# Mutations at the interface of a minibinder and a bacterial lyase

The target was a bacterial lactoylglutathione lyase-like lyase.

Target sequence: MQILKVLIRVYVSPAELDDAIAFYENLFAEKCWLWFEYSETGLELAAVGSILLIAGSAETLYPLKNTQATFLVDSLHDFREILTQQGAVILAELKPVTTGINMRALHPDGTIIEYIEFP

Starting minibinder sequence: RRSEERRARRKMLLQEFLFFFRAVKNLPPEEAEEELYDFFDELVEEYDADEDEREMLESSKENIIAFLR

A model of the two together, with the target as the first chain:
Amino acid sequence: MQILKVLIRVYVSPAELDDAIAFYENLFAEKCWLWFEYSETGLELAAVGSILLIAGSAETLYPLKNTQATFLVDSLHDFREILTQQGAVILAELKPVTTGINMRALHPDGTIIEYIEFP
Amino acid sequence: RRSEERRARRKMLLQEFLFFFRAVKNLPPEEAEEELYDFFDELVEEYDADEDEREMLESSKENIIAFLR
């Protein structure tokens, strides 16, 4: 059971995404390493260094903005179990999602983290 | 137009590479890493990847290999 990477969430409009990718590529001196669409929710995601760019309409992004980070993990099942044992609360899904490849947890200190099983 | 086609191609290449990683991640780390290097070369050659596309795949490879360790 391992946290593979911690990503800082940055929210942009769809029109801003390409410029934001370029900005962070220059800042990190690294090219984008992950990029895909989350078509069920109208979101597009791209990663540069430790930044996770999340592009969507203001309405789609609004309920996501209280999530402070994304942890990429090797096993969502294992983390669900250990988080619950440590007093975290697994939050209800905001919208129906395909598969159980992600979840959000409210940590005992009040932090909300998204956990994504990667790959 | 062409910018949309380039954008879609970049996404497709990164997704192909990630999908391949998913297929090999359960191999011993040394074997998984070797398969990723080989697949990187295959993607670059098969799609005639330009310099930007190669740099993106390289960044993806480096991040993914770090996860194996």
């Amino acid at each position: 059971m391992q946290i593979l990477k911690v990503l800082i969430r940055v929210y942009v409009s769809p029109a801003e995404l390409d410029d934001a990718i370029a900005f962070y590529e220059n800042l990190f001196a690294e090219k984008c390493w992950l990029w895909f669409e989350y078509s069920e929710t109208g979101l597009e995601l791209a990663a540069v260094g430790s930044i996770l760019l999340i592009a969507g309409s203001a309405e789609t992004l609004y309920p996501l903005k209280n999530t402070q980070a994304t942890f990429l993990v090797d096993s969502l099942h294992d983390f669900r179990e250990i988080l619950t044992q440590q007093g975290a609360v697994i939050l209800a899904e905001l919208k129906p999602v395909t598969t159980g490849i992600n979840m959000r947890a409210l940590h005992p200190d009040g932090t909300i983290i998204e956990y994504i099983e990667f790959p | 137009r062409r910018s949309e086609e380039r954008r879609a191609r970049r996404k497709m290449l990164l997704q192909e590479f990630l999908f391949f990683f998913r297929a090999v991640k359960n191999l011993p780390p040394e074997e998984a890493e070797e398969e990723l290097y080989d697949f990187f070369d295959e993607l670059v050659e098969e799609y005639d990847a330009d310099e930007d596309e190669r740099e993106m795949l390289e960044s993806s490879k480096e991040n993914i290999i770090a996860f194996l360790r």

All structures and binding outcomes described here were computational predictions, and none was measured experimentally.

## Along the first and third helices

The first mutant changed binder Arg22 to Pro and Asp52 to Ala, and ranked about level with the starting design, which remained the baseline. Proline kept arginine's contact with target Pro119, but alanine gave up the salt bridge to target Lys31. Binder Lys25 also left target Pro119, and binder Gln15 lost its hydrogen bond to the backbone of target Trp35. These interactions appeared dispensable in this setting.

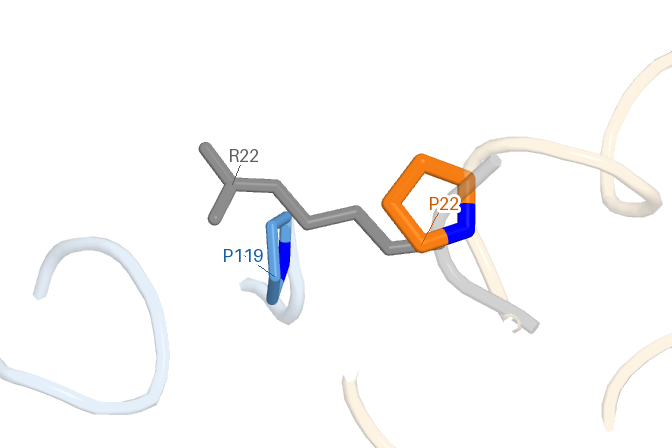
Binder Arg22 to Pro beside target Pro119, with the old side chain in gray, the new one in orange and the target residue in blue. Throughout, dashed lines are the polar contacts of just the one model drawn; the description keeps to bonds found in a majority of the models.

Changing binder Leu18 to Ser together with Ser60 to Ala was predicted to be harmful. Leucine had rested against target Phe118, whereas the small, polar serine only grazed target Leu34. Ala60 stayed against target Trp33 but lacked the hydroxyl that had bonded to its backbone. Either loss could have contributed.

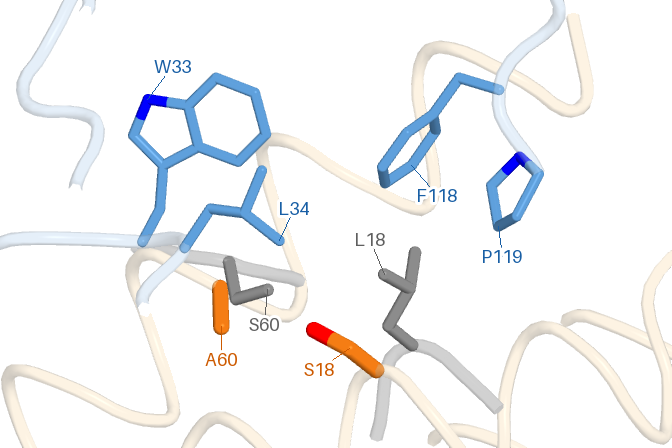
Binder Leu18 to Ser and Ser60 to Ala, with target Trp33, Leu34, Phe118 and Pro119.

With binder Gln15 to Arg and Asp52 to Glu, predicted affinity was essentially unchanged. Glutamate preserved the negative charge and the salt bridge to target Lys31. Arg15 merely brushed target Thr98, giving up glutamine's contacts with target Trp35 and Phe36, which suggested that these added little.

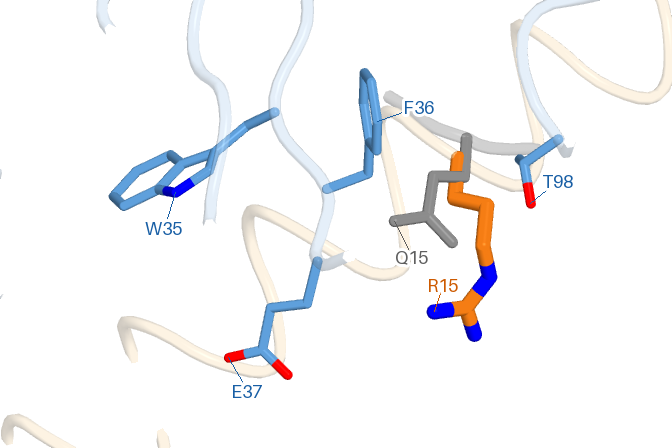
Binder Gln15 to Arg, with target Trp35, Phe36, Glu37 and Thr98.

Mutating binder Lys11 to Tyr decreased predicted affinity. Lysine had lain along target Trp35 while forming salt bridges with target Glu37 and Glu44. Tyrosine touched target Trp35, Phe36 and Glu37 and hydrogen-bonded to the Glu37 backbone, but it carried no charge. The added packing probably could not replace a positive group beside these acidic residues.

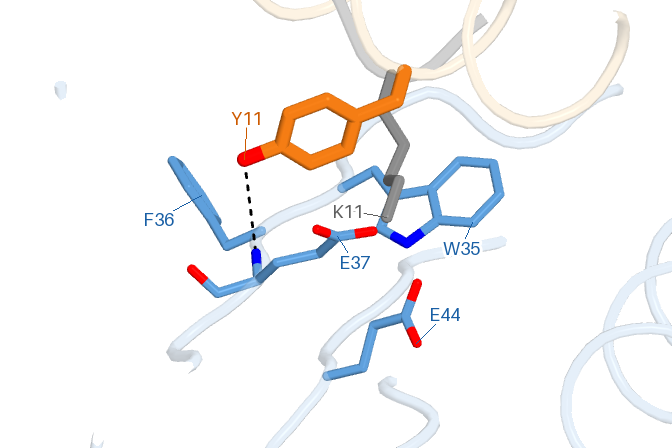
Binder Lys11 to Tyr, with target Trp35, Phe36, Glu37 and Glu44.

The mutant carrying binder Leu18 to Trp ranked worse than the baseline, still the starting design. Where leucine had met target Phe118, tryptophan also reached target Trp33, Leu34 and Pro119 and bonded to the Trp33 backbone. These broader contacts did not explain the loss, although the bulky ring may have been awkward to accommodate.

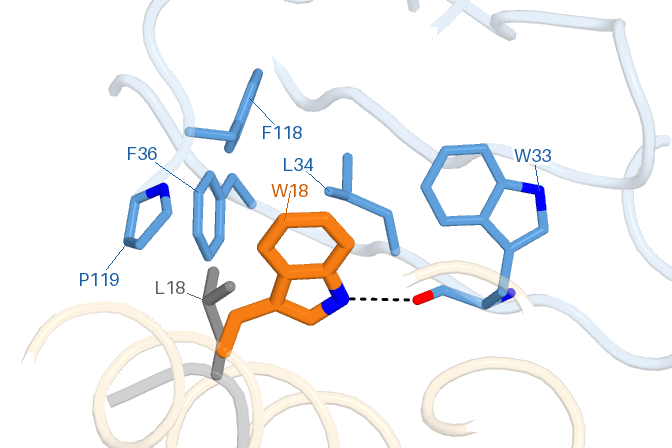
Binder Leu18 to Trp, with target Trp33, Leu34, Phe36, Phe118 and Pro119.

## The N-terminal loop and the first helix

Binder Arg2 to Leu was predicted to be helpful, and this mutant became the baseline. In the loop ahead of the first helix, arginine had made no lasting contact with the target, whereas leucine settled against target Trp35. Covering part of that aromatic ring with a nonpolar side chain plausibly accounted for the gain, which came despite the loss of binder Gln15's hydrogen bond to the Trp35 backbone.

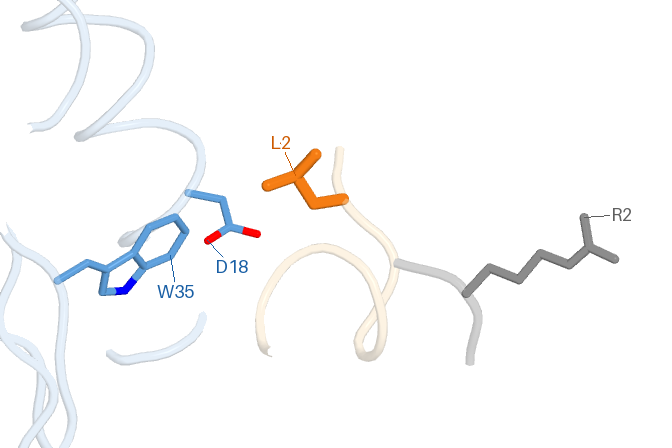
Binder Arg2 to Leu near target Asp18 and Trp35, with the old binder laid onto the new pose.

On the Leu2 background, binder Leu18 to Trp was expected to hurt and was not retained. The larger ring kept target Phe118 but exchanged target Pro119 for Leu34. Among several shifts elsewhere, binder Arg10 gained a salt bridge to target Glu25, while binder Met56 came away from target Cys32 and Trp35. The extra bulk may therefore have disturbed packing beyond its own site.

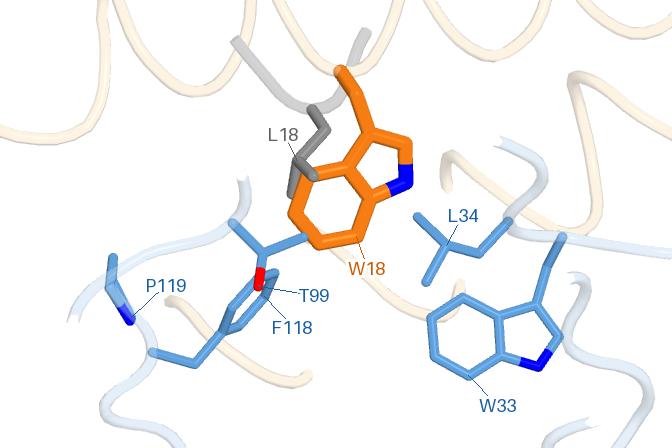
Binder Leu18 to Trp, with target Trp33, Leu34, Thr99, Phe118 and Pro119.

Binder Arg7 to Asn produced a large predicted loss. Arginine, near the start of the first helix, had formed salt bridges with target Asp18 and Glu44. The shorter, neutral asparagine hydrogen-bonded to Asp18 and touched target Trp35, but no longer engaged Glu44. Farther along the helix, binder Arg10 left target Trp35, and binder Leu18 shifted from target Phe118 and Pro119 to Leu34. The charge pairing at position 7 thus seemed to help seat the whole helix.

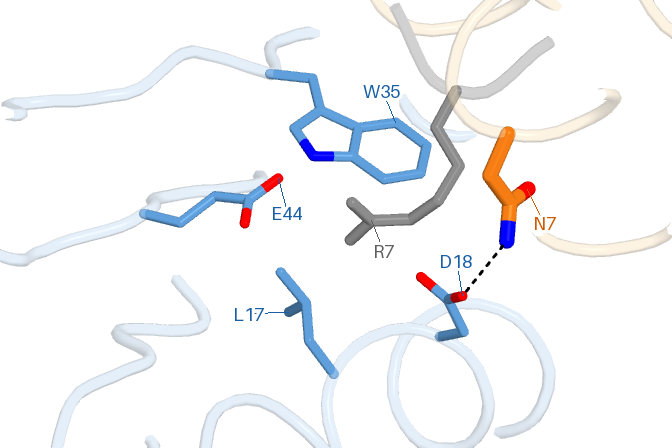
Binder Arg7 to Asn, with target Leu17, Asp18, Trp35 and Glu44.

## The third helix alongside the first

Predicted affinity increased when binder Glu55 to Ala was combined with Phe67 to Met, and both mutations joined Leu2 in the baseline. Alanine touched target Lys31 as glutamate had, and methionine took over phenylalanine's contacts with target Leu4, Lys5, Trp33 and Phe118. The unchanged partners offered no explanation. Flexible methionine may have fitted this largely nonpolar patch more comfortably, but neither mutation could be credited alone.

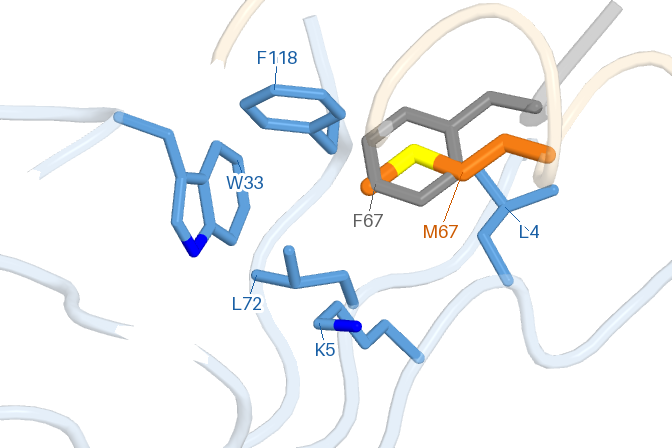
Binder Phe67 to Met, with target Leu4, Lys5, Trp33, Leu72 and Phe118.

The next mutant paired binder Arg7 to Val with the reversion of Met67 to Phe, and ranked far worse. Valine remained next to target Asp18 and Trp35 but could not form the salt bridges to target Asp18 and Glu44. Phe67 kept target Leu4 and Lys5 while trading target Trp33 and Phe118 for Leu72. The earlier asparagine result pointed to the missing arginine as a likely cause, although the reversion may have added to the loss.

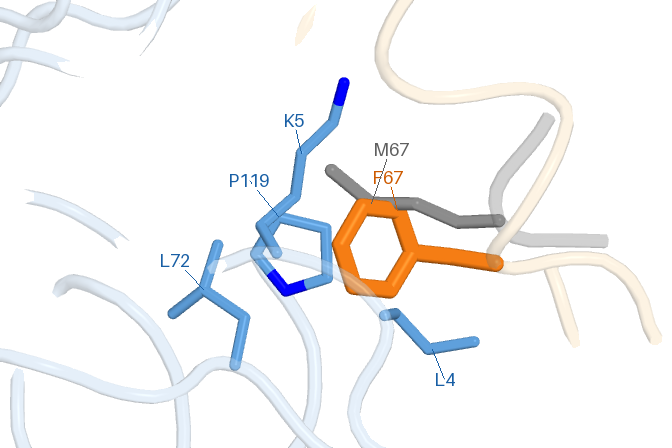
Binder Met67 to Phe near target Leu4, Lys5, Leu72 and Pro119, with the old binder laid onto the new pose.

Introduced into the baseline containing Ala55 and Met67, binder Leu18 to Trp was predicted to be harmful. Tryptophan lay against target Leu34, Phe36 and Phe118 but lost leucine's contact with target Pro119. Binder Arg22 no longer bonded to the Pro119 backbone, and binder Met56 again withdrew from target Cys32 and Trp35. New contacts at binder Leu14 and Gln15 apparently did not compensate.

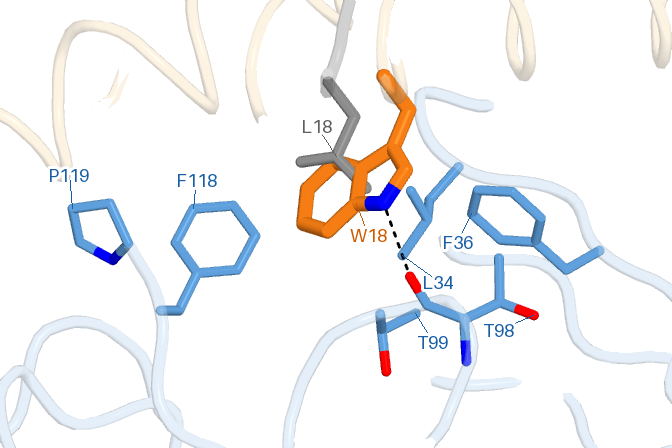
Binder Leu18 to Trp, with target Leu34, Phe36, Thr98, Thr99, Phe118 and Pro119.

Binder Arg54 to Lys was predicted to be harmless, and the baseline stood. Neither side chain engaged the target consistently from this third-helix position, and the exchange conserved the positive charge.

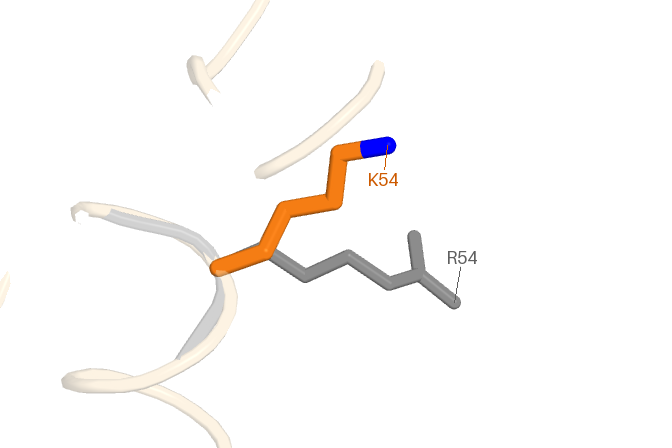
Binder Arg54 to Lys, with no target residue close enough to be drawn.

Made on its own, binder Gln15 to Arg left the ranking about the same. Glutamine's contact with target Phe36 disappeared and arginine found no stable partner, while binder Leu18 picked up target Leu34. Position 15 again appeared to contribute little despite lying at the interface.

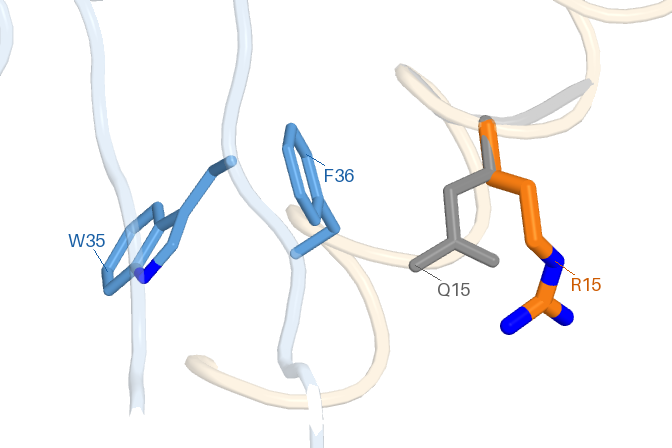
Binder Gln15 to Arg, with target Trp35 and Phe36.

Changing binder Arg7 to Met and Gln15 to Met sharply decreased predicted affinity. Met7 still leaned on target Trp35, but the salt bridges to target Asp18 and Glu44 were gone. Met15 kept target Phe36 and added target Thr98. Although the mutations were not separated, the earlier tolerance at position 15 made position 7 the likelier cause, suggesting that a long side chain without charge was insufficient there.

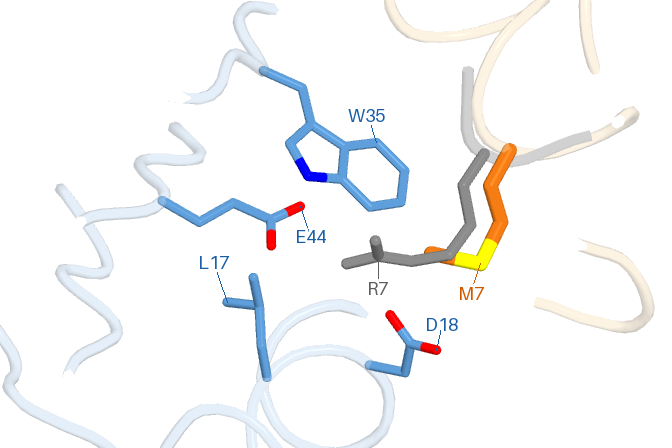
Binder Arg7 to Met, with target Leu17, Asp18, Trp35 and Glu44.

## Around target Trp33 and Phe118

Binder Ile64 to Phe brought a predicted gain and was carried into the baseline. Isoleucine had only skimmed target Phe118, whereas phenylalanine reached from the third helix to lie against both target Trp33 and Phe118. In the first helix, binder Leu14 gained target Cys32 and binder Leu18 gained target Leu34. The ring probably filled space beside the aromatic target residues that the shorter, branched isoleucine had left open.

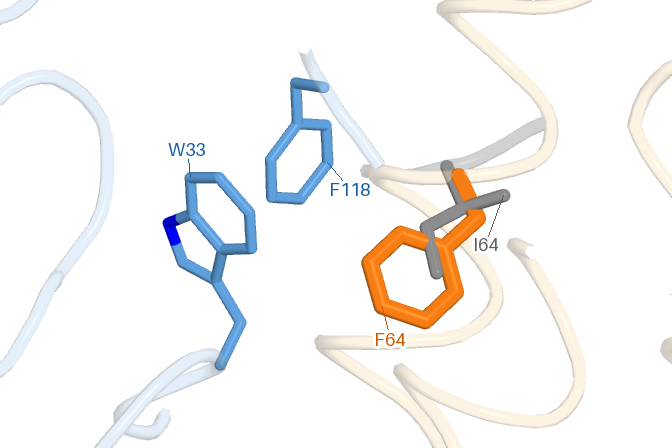
Binder Ile64 to Phe, with target Trp33 and Phe118.

Against this baseline, binder Ser60 to Ala was expected neither to help nor to hurt, and was not kept. Alanine preserved the contact with target Trp33 without the hydrogen bond to its backbone, and binder Arg22 gained a bond to the backbone of target Thr98. This hinted that Leu18 to Ser had driven the loss in the earlier double mutant, though the backgrounds differed.

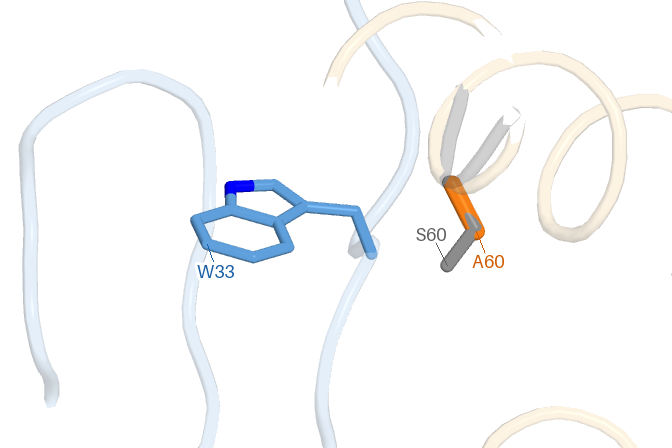
Binder Ser60 to Ala, with target Trp33.

With Phe64 in place, binder Leu18 to Trp ranked about level with the baseline, so leucine stayed. Tryptophan retained target Leu34 and Phe118 and added target Phe36, Thr99 and Pro119. Binder Gln15 regained its bond to the backbone of target Trp35, while binder Arg22 lost its bond to that of target Pro119. The cost of tryptophan seemed to depend on its surroundings, but in no background did its wider reach yield a predicted gain.

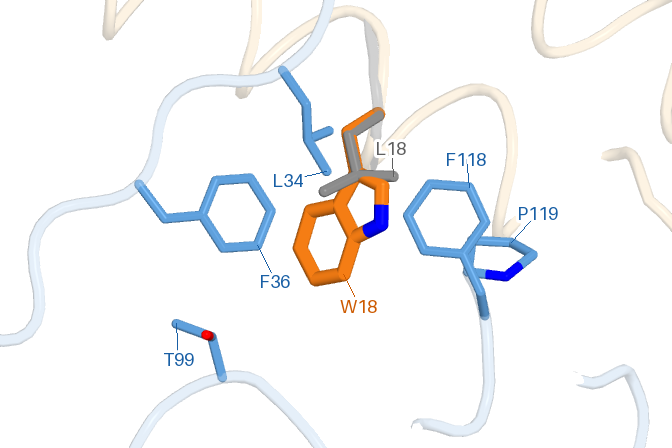
Binder Leu18 to Trp, with target Leu34, Phe36, Thr99, Phe118 and Pro119.

## The second helix

Binder Glu45 to Ala made no appreciable difference to predicted affinity and was not adopted. Neither residue held a contact with the target from this second-helix site. Elsewhere, binder Leu2 regained a contact with target Trp35 that had lapsed in the baseline, without evident benefit.

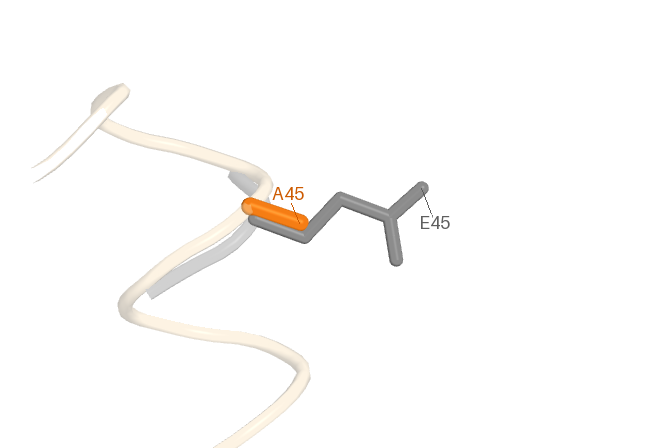
Binder Glu45 to Ala, with no target residue close enough to be drawn.

## The interface as a whole

The best design carried Arg2 to Leu, Glu55 to Ala, Ile64 to Phe and Phe67 to Met. It ranked far better than the starting design, and its interface was predicted with confidence.

Final minibinder sequence: RLSEERRARRKMLLQEFLFFFRAVKNLPPEEAEEELYDFFDELVEEYDADEDERAMLESSKENFIAMLR

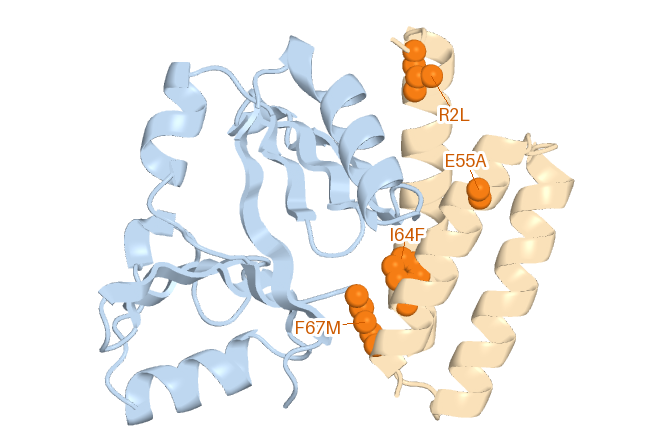
The final complex, with the target in pale blue, the binder in pale orange and the side chains that differ from the start as orange spheres.

The predictions favored long, positively charged side chains at binder positions 7 and 11, with Arg7 facing target Asp18 and Glu44, Lys11 facing target Glu37 and Glu44, and both lying against target Trp35. They also favored nonpolar cover for the target strand around Trp33 and the nearby Phe118, supplied by binder Leu14, Leu18, Met56, Met67 and the aromatic ring of Phe64. Met67 was supported only in combination with Ala55, and binder Leu14 and Met56 were never varied. Leucine at binder position 2 was predicted to help, although its contact with target Trp35 was intermittent.

Binder positions 15, 45, 52 and 54 tolerated the substitutions tried, as did positions 22 and 60 in particular backgrounds. The predictions weighed most heavily against removing binder Arg7, since every mutant lacking it ranked far worse. They also disfavored trading the charge of binder Lys11 for tyrosine's packing, and supported keeping a medium-sized hydrophobic residue at binder position 18, where neither serine nor tryptophan offered an advantage over leucine.